# Designing a minibinder against a bacterial START-like domain-containing protein

Target sequence: MKEKFELEYLLKTSLRVLDNMIGSPSGLSEWFADNVTVRDDMYSFEWDGAIEKARLLTRKMNSKMKFKWVEDEENEDDYYFEMNIDIDPMTGIASLKIVDFGFPEDIESAKMLWEQQINDLKRIIGA

Starting binder sequence: LNPRLMTVPEMRALLRVLRARIDEQQAGIAERGATPEAVAALEDTQRFWPRVFRTFRKANRAERRQ

This is the structural model for those sequences.
Amino acid sequence: MKEKFELEYLLKTSLRVLDNMIGSPSGLSEWFADNVTVRDDMYSFEWDGAIEKARLLTRKMNSKMKFKWVEDEENEDDYYFEMNIDIDPMTGIASLKIVDFGFPEDIESAKMLWEQQINDLKRIIGA
Amino acid sequence: LNPRLMTVPEMRALLRVLRARIDEQQAGIAERGATPEAVAALEDTQRFWPRVFRTFRKANRAERRQ
């Protein structure tokens, strides 16, 4: 049974830049995956020549992208992953909050993967 | 080494080994300094680890569906 985990990253960037990076196939292709394509609500993420598919469940401009892996669509459990963005208007510092699910024995590794991907995002946007 | 030729338990074991290797490499750099060779070795390990984890994750998802 998968458990929920959350991560939060603070980034010195605009909300518009973050929304472009999480909310489009081209933006996600710069940091999240080697290539991203979409047909209707089905996203195809490519890593090392392999395709992994997820359905977009929720898109809120300047706020949220929520996905469900196709392998999780046929079970009763509500597993997903999502990216939430916000900005503190006083400081101009944006936050990127990740919600994801993993088996307990794999969560530390899943967090390590997210950290590496977020580091790539930071490098690309100059944050 | 091609993680696609490994079983799920083998990939999980490799992930543990690679994480320990990264920790050792980082500690070595902190203690003895960042030589070009040490930096390159760390970068190679850090690049390989996510390939193994993604392969493991995909295989593990497929295995759990069956």

All structures here are computed, and the effect of each mutation is inferred from those predictions rather than measured.

## 1. R65K

Predicted affinity following R65K turns out essentially unchanged. On the binder's second helix, Arg65 rests against target Glu71 and forms a salt bridge with Glu74. Lysine, also long and positively charged, does the same. The starting design remains the parent sequence, on which the next variant is built.

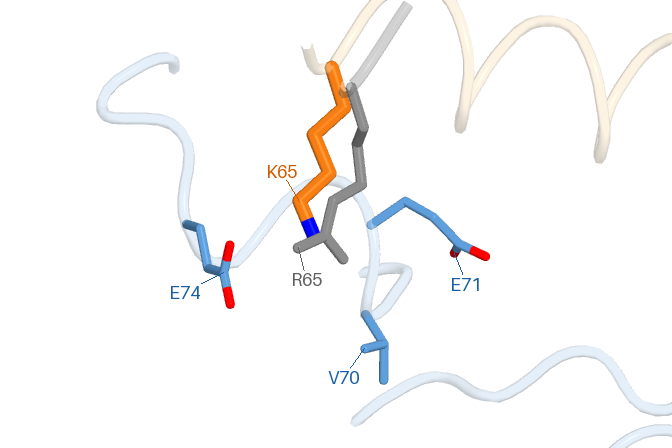
R65K beside target Val70, Glu71 and Glu74, with the old side chain in gray, the new one in orange and target residues in blue. Here and below, any dashes link polar atoms that lie close in one sampled model; some don't hold up in repeat predictions, and the text doesn't count them.

## 2. F53K

After F53K, the binder is predicted to hold the target more loosely than the parent sequence does. Phe53, on helix 2, lies against target Ser109, Ala110 and Leu113. Lysine instead meets Trp47 and hydrogen-bonds to Gln117, and the binder docks differently. A charged chain probably substitutes poorly for a ring on this largely nonpolar patch, so Phe53 stays.

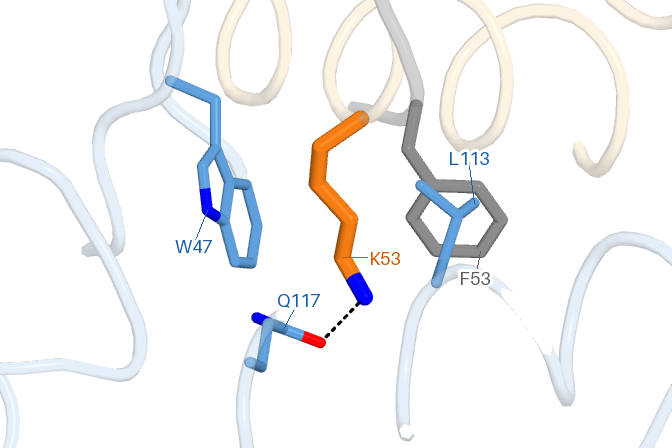
F53K near target Trp47, Leu113 and Gln117, with the old binder laid onto the new pose.

## 3. R61F

The R61F variant is modelled as neither a stronger nor a weaker binder than its parent. Arg61, on helix 2, forms salt bridges with target Glu52 and Glu71 and leans on Trp69. Phenylalanine sits against Lys2, Glu71 and Phe103. Nearby, binder Arg57 loses its bridge to Glu52, and binder Arg65 shifts from Glu71 to Asn75. New packing may offset the lost charge pairs, and the mutation is not kept.

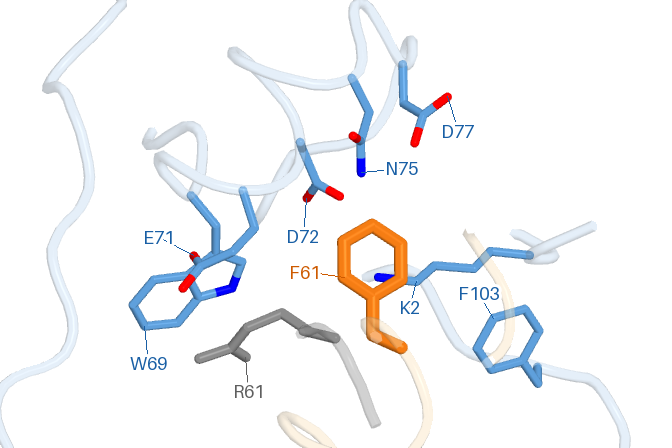
R61F among target residues including Lys2, Trp69, Glu71 and Phe103.

## 4. R12Y+R19D

Adding R12Y+R19D is expected to make binding far weaker. In the parent's first helix, Arg12 pairs with target Asp106 and Arg19 lies against Met112. The variant cannot be placed reliably on the target, so its contacts are unknown. Removing positive charge and adding negative charge near an acidic surface may be unfavorable, but neither mutation can be blamed alone. Both are dropped.

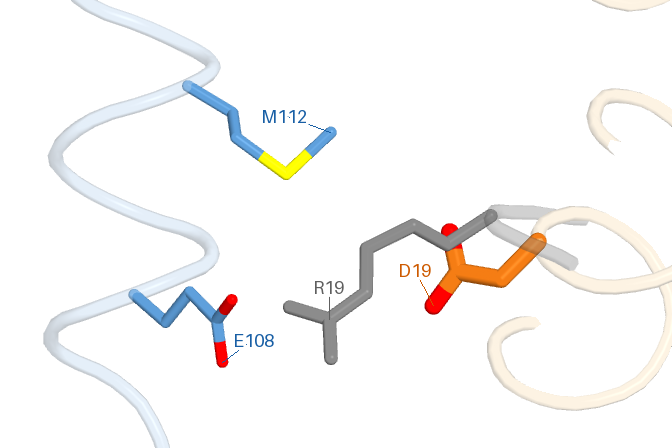
R19D with target Glu108 and Met112.

## 5. I22R+F53W

Following I22R+F53W, the binder is predicted to bind much more weakly. Ile22, on helix 1, only grazes target Met112, whereas arginine settles against it. Binder Trp53 keeps the partners of phenylalanine and adds Asp106. Elsewhere, polar contacts form with target Glu105, Ser109 and Gln116, while binder Pro50 leaves Gln116 and binder Arg65 leaves Glu71. These contacts do not readily explain so large a loss, and either mutation could be responsible. Neither is kept.

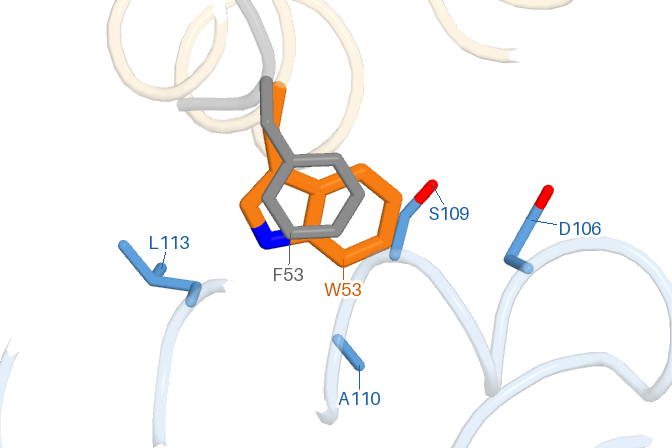
F53W with target Asp106, Ser109, Ala110 and Leu113.

## 6. R54K

Computed affinity following R54K turns out far lower. Arg54, on helix 2, lies against target Trp47 and Leu113, and with lysine no dependable binding arrangement emerges. Since the charge is preserved, the site may depend on arginine's reach or its flat guanidinium group, which can stack on aromatic rings. The parent sequence keeps Arg54.

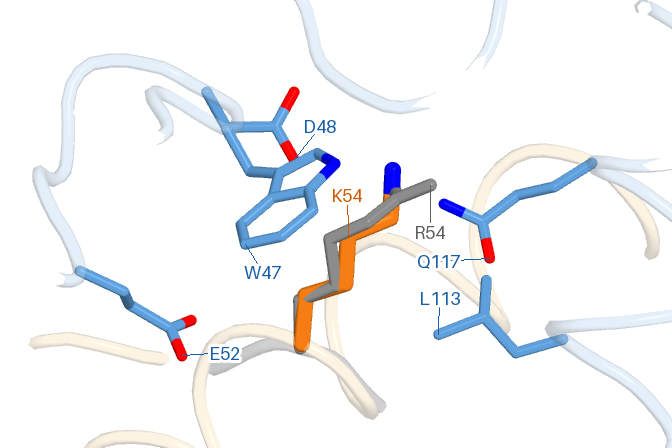
R54K with target Trp47, Asp48, Glu52, Leu113 and Gln117.

## 7. W49A+R65F

After W49A+R65F, the modelled grip on the target is looser than the parent's. Trp49, on helix 2, spans target Ser109, Met112 and Leu113, while alanine reaches only Met112. Binder Phe65 trades Glu71 and the Glu74 salt bridge for contact with Asn75. Binder Arg12 and Arg19 pick up Glu105 and Ser109, respectively. Losing the broad tryptophan ring is a plausible cost, although this variant does not isolate it. Both mutations are set aside.

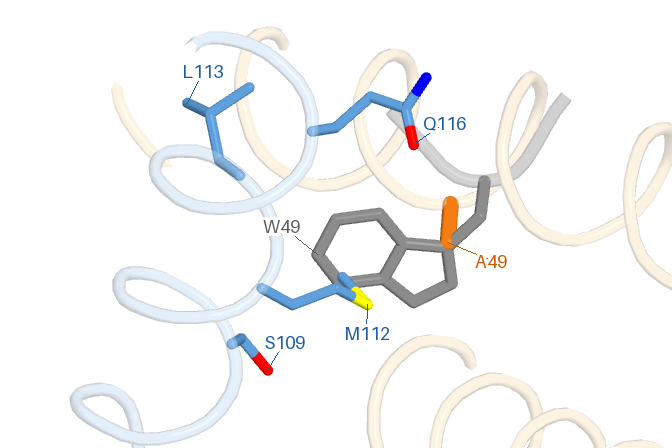
W49A with target Ser109, Met112, Leu113 and Gln116.

## 8. F56Y

Adding F56Y is predicted to make binding tighter. Phe56, on helix 2, already touches target Asp106. Tyrosine preserves that contact and adds a hydrogen bond, although binder Arg12 loses its salt bridge to the same aspartate. The hydroxyl probably gives the carboxylate a polar partner that a bare ring cannot offer. F56Y joins the parent sequence.

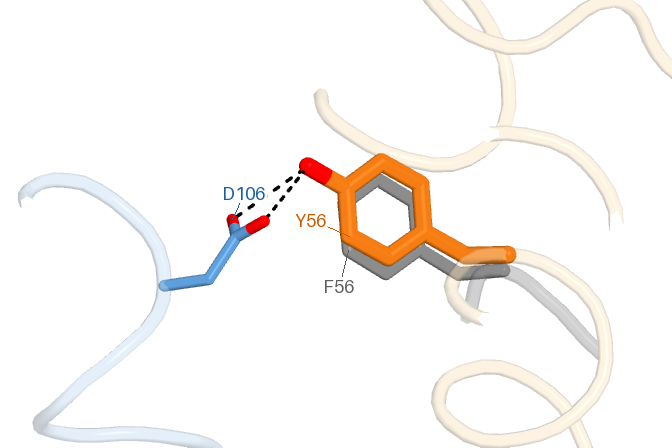
F56Y with target Asp106.

## 9. R61D

Built on the new parent sequence, the R61D variant is the stronger predicted binder. In that parent, Arg61 bridges to target Glu52 and touches Trp69 and Glu71, but it also sits near the positive Lys2. Aspartate forms a salt bridge with that lysine. Binder Arg57 moves from Glu52 to Asp100 and the Phe101 backbone, binder Arg65 gains a bridge to Asp72, and binder Lys58 loses its hydrogen bond to the Ile51 backbone.

Neutral phenylalanine brought no gain here earlier, which suggests that attracting Lys2 matters beyond simply removing the repulsion. R61D is carried forward.

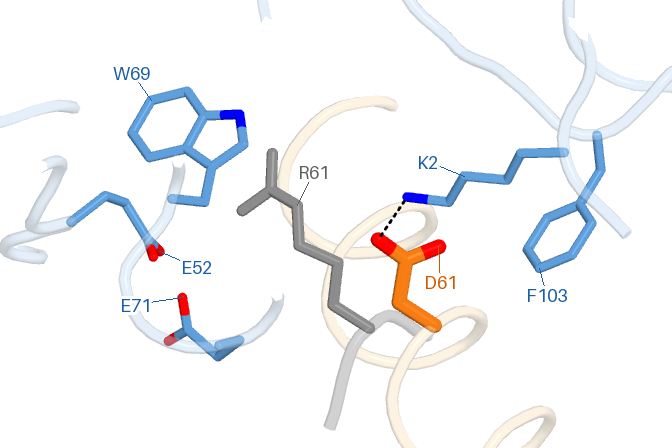
R61D with target Lys2, Glu52, Trp69, Glu71 and Phe103.

## 10. R19T+R51F

Following R19T+R51F, the binder is computed to bind more strongly. On helix 1, Arg19 pairs with target Glu108 and rests on Met112 in the current parent, whereas threonine only brushes Met112. On helix 2, Phe51 keeps arginine's contact with target Asp48 but gives up the salt bridge. Binder Arg57 also releases Asp100 and Phe101. With interactions mostly lost, the contacts do not explain the gain, and neither mutation can take sole credit. Both enter the parent sequence.

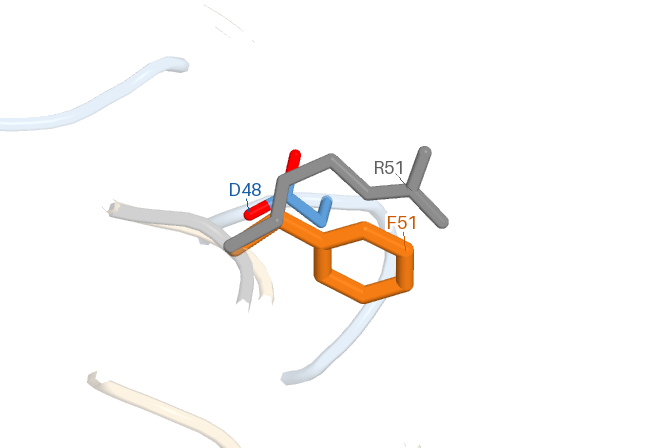
R51F with target Asp48.

## 11. F51L

Predicted affinity following F51L comes out about the same. Leucine lies against target Asp48 just as phenylalanine does, so this binder position seems not to require an aromatic ring. The parent sequence retains Phe51.

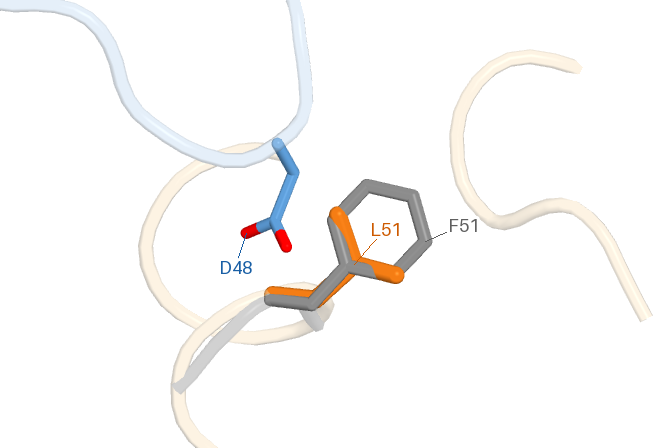
F51L with target Asp48.

## 12. K58S

After K58S, the binder is expected to hold on about as tightly as its parent. Lys58, on helix 2, touches target Glu52 and forms a salt bridge with it, while the short serine makes no lasting contact. The bridge may contribute little, as often happens when water competes for charged groups. The mutation is not adopted.

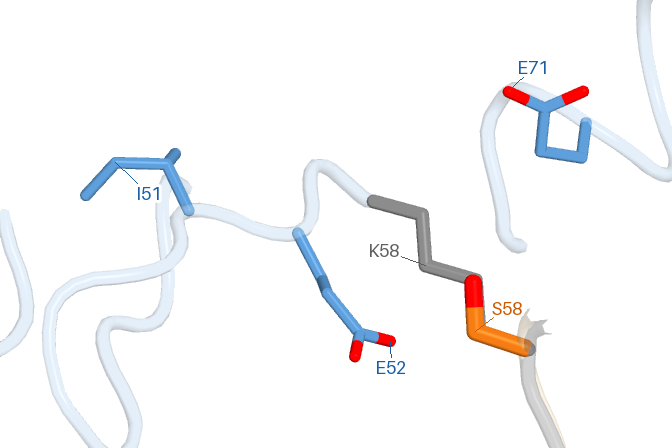
K58S with target Ile51, Glu52 and Glu71.

## 13. R54L

The R54L variant is modelled as a far weaker binder than the parent sequence. Leucine still touches target Trp47 and Leu113, so the list of partners does not account for the drop. Taken with R54K, this suggests that neither nonpolar contact nor positive charge is enough to replace arginine. Binder Arg54 stays.

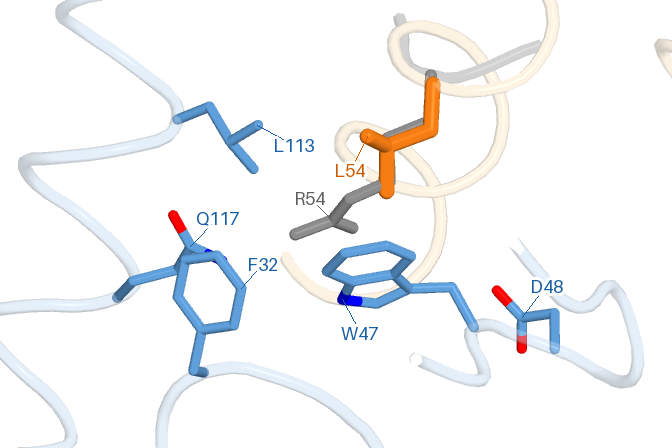
R54L with target Phe32, Trp47, Asp48, Leu113 and Gln117.

## 14. R54Y

Adding R54Y is predicted to weaken binding greatly. Tyrosine keeps target Trp47 and Leu113 and also reaches Trp69. Around it, binder Gln46 engages Gln116 and binder Pro50 meets Leu113, while binder Trp49 loses Met112 and binder Arg65 moves clear of Lys2. An aromatic ring apparently cannot reproduce arginine's combination of length, shape and charge, even with extra packing. The parent sequence is unchanged.

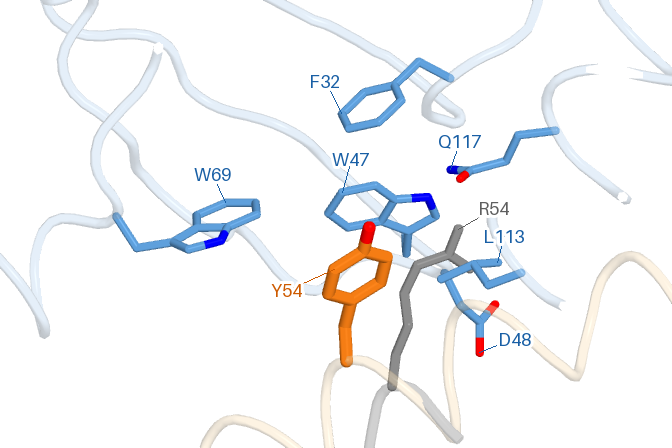
R54Y among target residues including Trp47, Trp69 and Leu113.

## 15. R65N

Following R65N, the binder is computed to bind about as strongly as before. In this parent, Arg65 lies against target Glu71 and Asn75 and bridges to Asp72 and Asp77, but it is also close to the positive Lys2. Asparagine only skims Asn75 and Asp77. Lost attraction and relieved repulsion may cancel, or this end of the helix may matter little. Arg65 is retained.

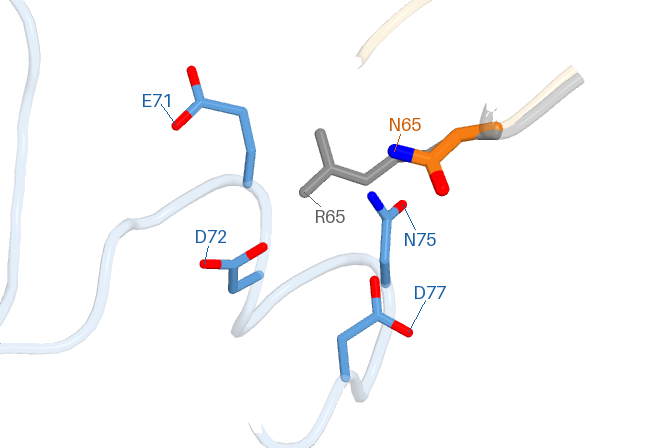
R65N with target Glu71, Asp72, Asn75 and Asp77.

## 16. Q46R

Modelled affinity following Q46R turns out roughly unchanged. Gln46, on helix 2, makes only glancing contact with target Gln116, as does arginine. Binder Pro50 gains contact with Leu113 and binder Arg65 moves away from Lys2, without evident benefit. The mutation is left out.

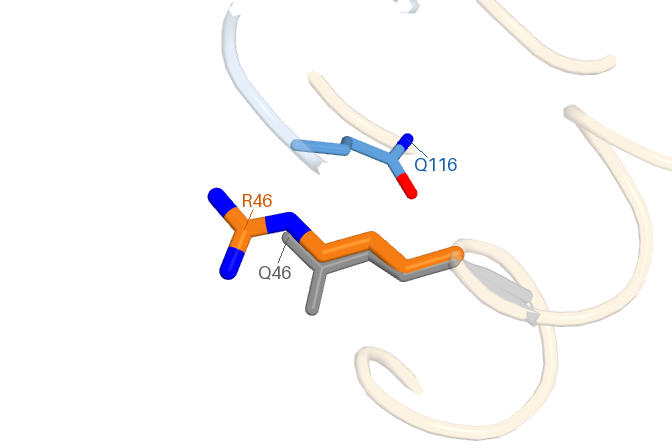
Q46R with target Gln116.

## 17. Q46T

After Q46T, the predicted hold on the target is about as tight as the parent's. Threonine also scarcely reaches target Gln116. Long and short side chains fare alike, probably because this position lies at the rim of the interface. The binder keeps Gln46.

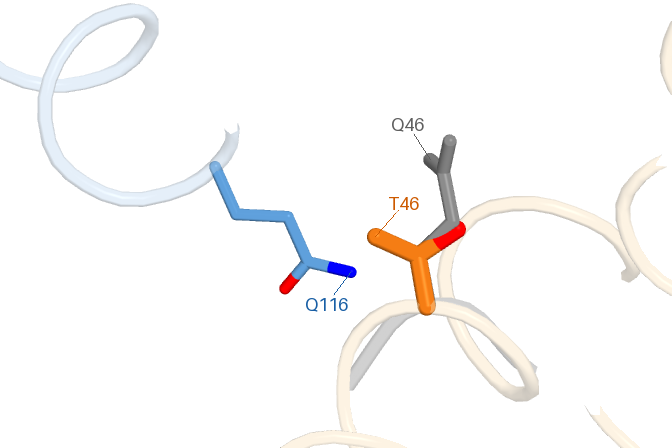
Q46T with target Gln116.

## The resulting design

The best variant overall carries R19T+R51F+F56Y+R61D. It is predicted to bind far more strongly than the starting design, and its interface is modelled with confidence.

Final binder sequence: LNPRLMTVPEMRALLRVLTARIDEQQAGIAERGATPEAVAALEDTQRFWPFVFRTYRKANDAERRQ

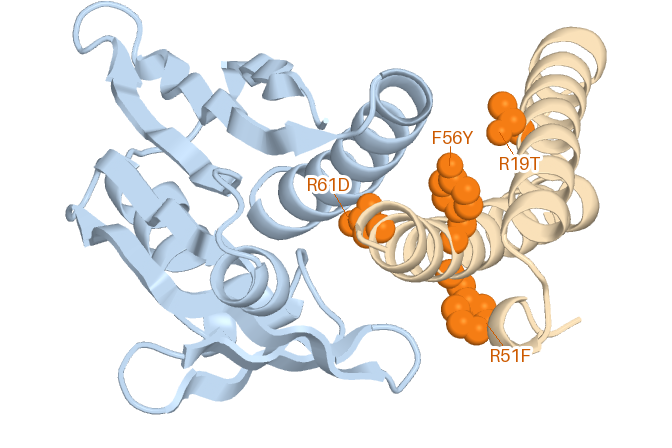
The whole final complex, with the target in pale blue, the binder in pale orange and side chains that differ from the start as orange spheres.

## What this target wants from a binder

The predictions favor an interface carried by the binder's second helix, with Trp49, Phe53 and Arg54 covering target Trp47 and the helical face formed by Ser109, Ala110, Met112 and Leu113. Arginine at position 54 is the clearest preference. Position 53 favors phenylalanine over lysine, and a large ring at 49 is probably useful, although it is changed only alongside another mutation.

Beyond this core, the predictions favor matched polar partners: tyrosine at binder position 56 to hydrogen-bond with target Asp106, and aspartate at 61 to pair with target Lys2. Binder Thr19 and Phe51 are favored together, with leucine serving about equally well at 51. Positions 46, 58 and 65 tolerate the single mutations tried, even where salt bridges disappear.

The predictions argue against replacing binder Arg54, putting a charge at 53, or placing a positive side chain at 61. They also disfavor the combinations R12Y+R19D, I22R+F53W and W49A+R65F.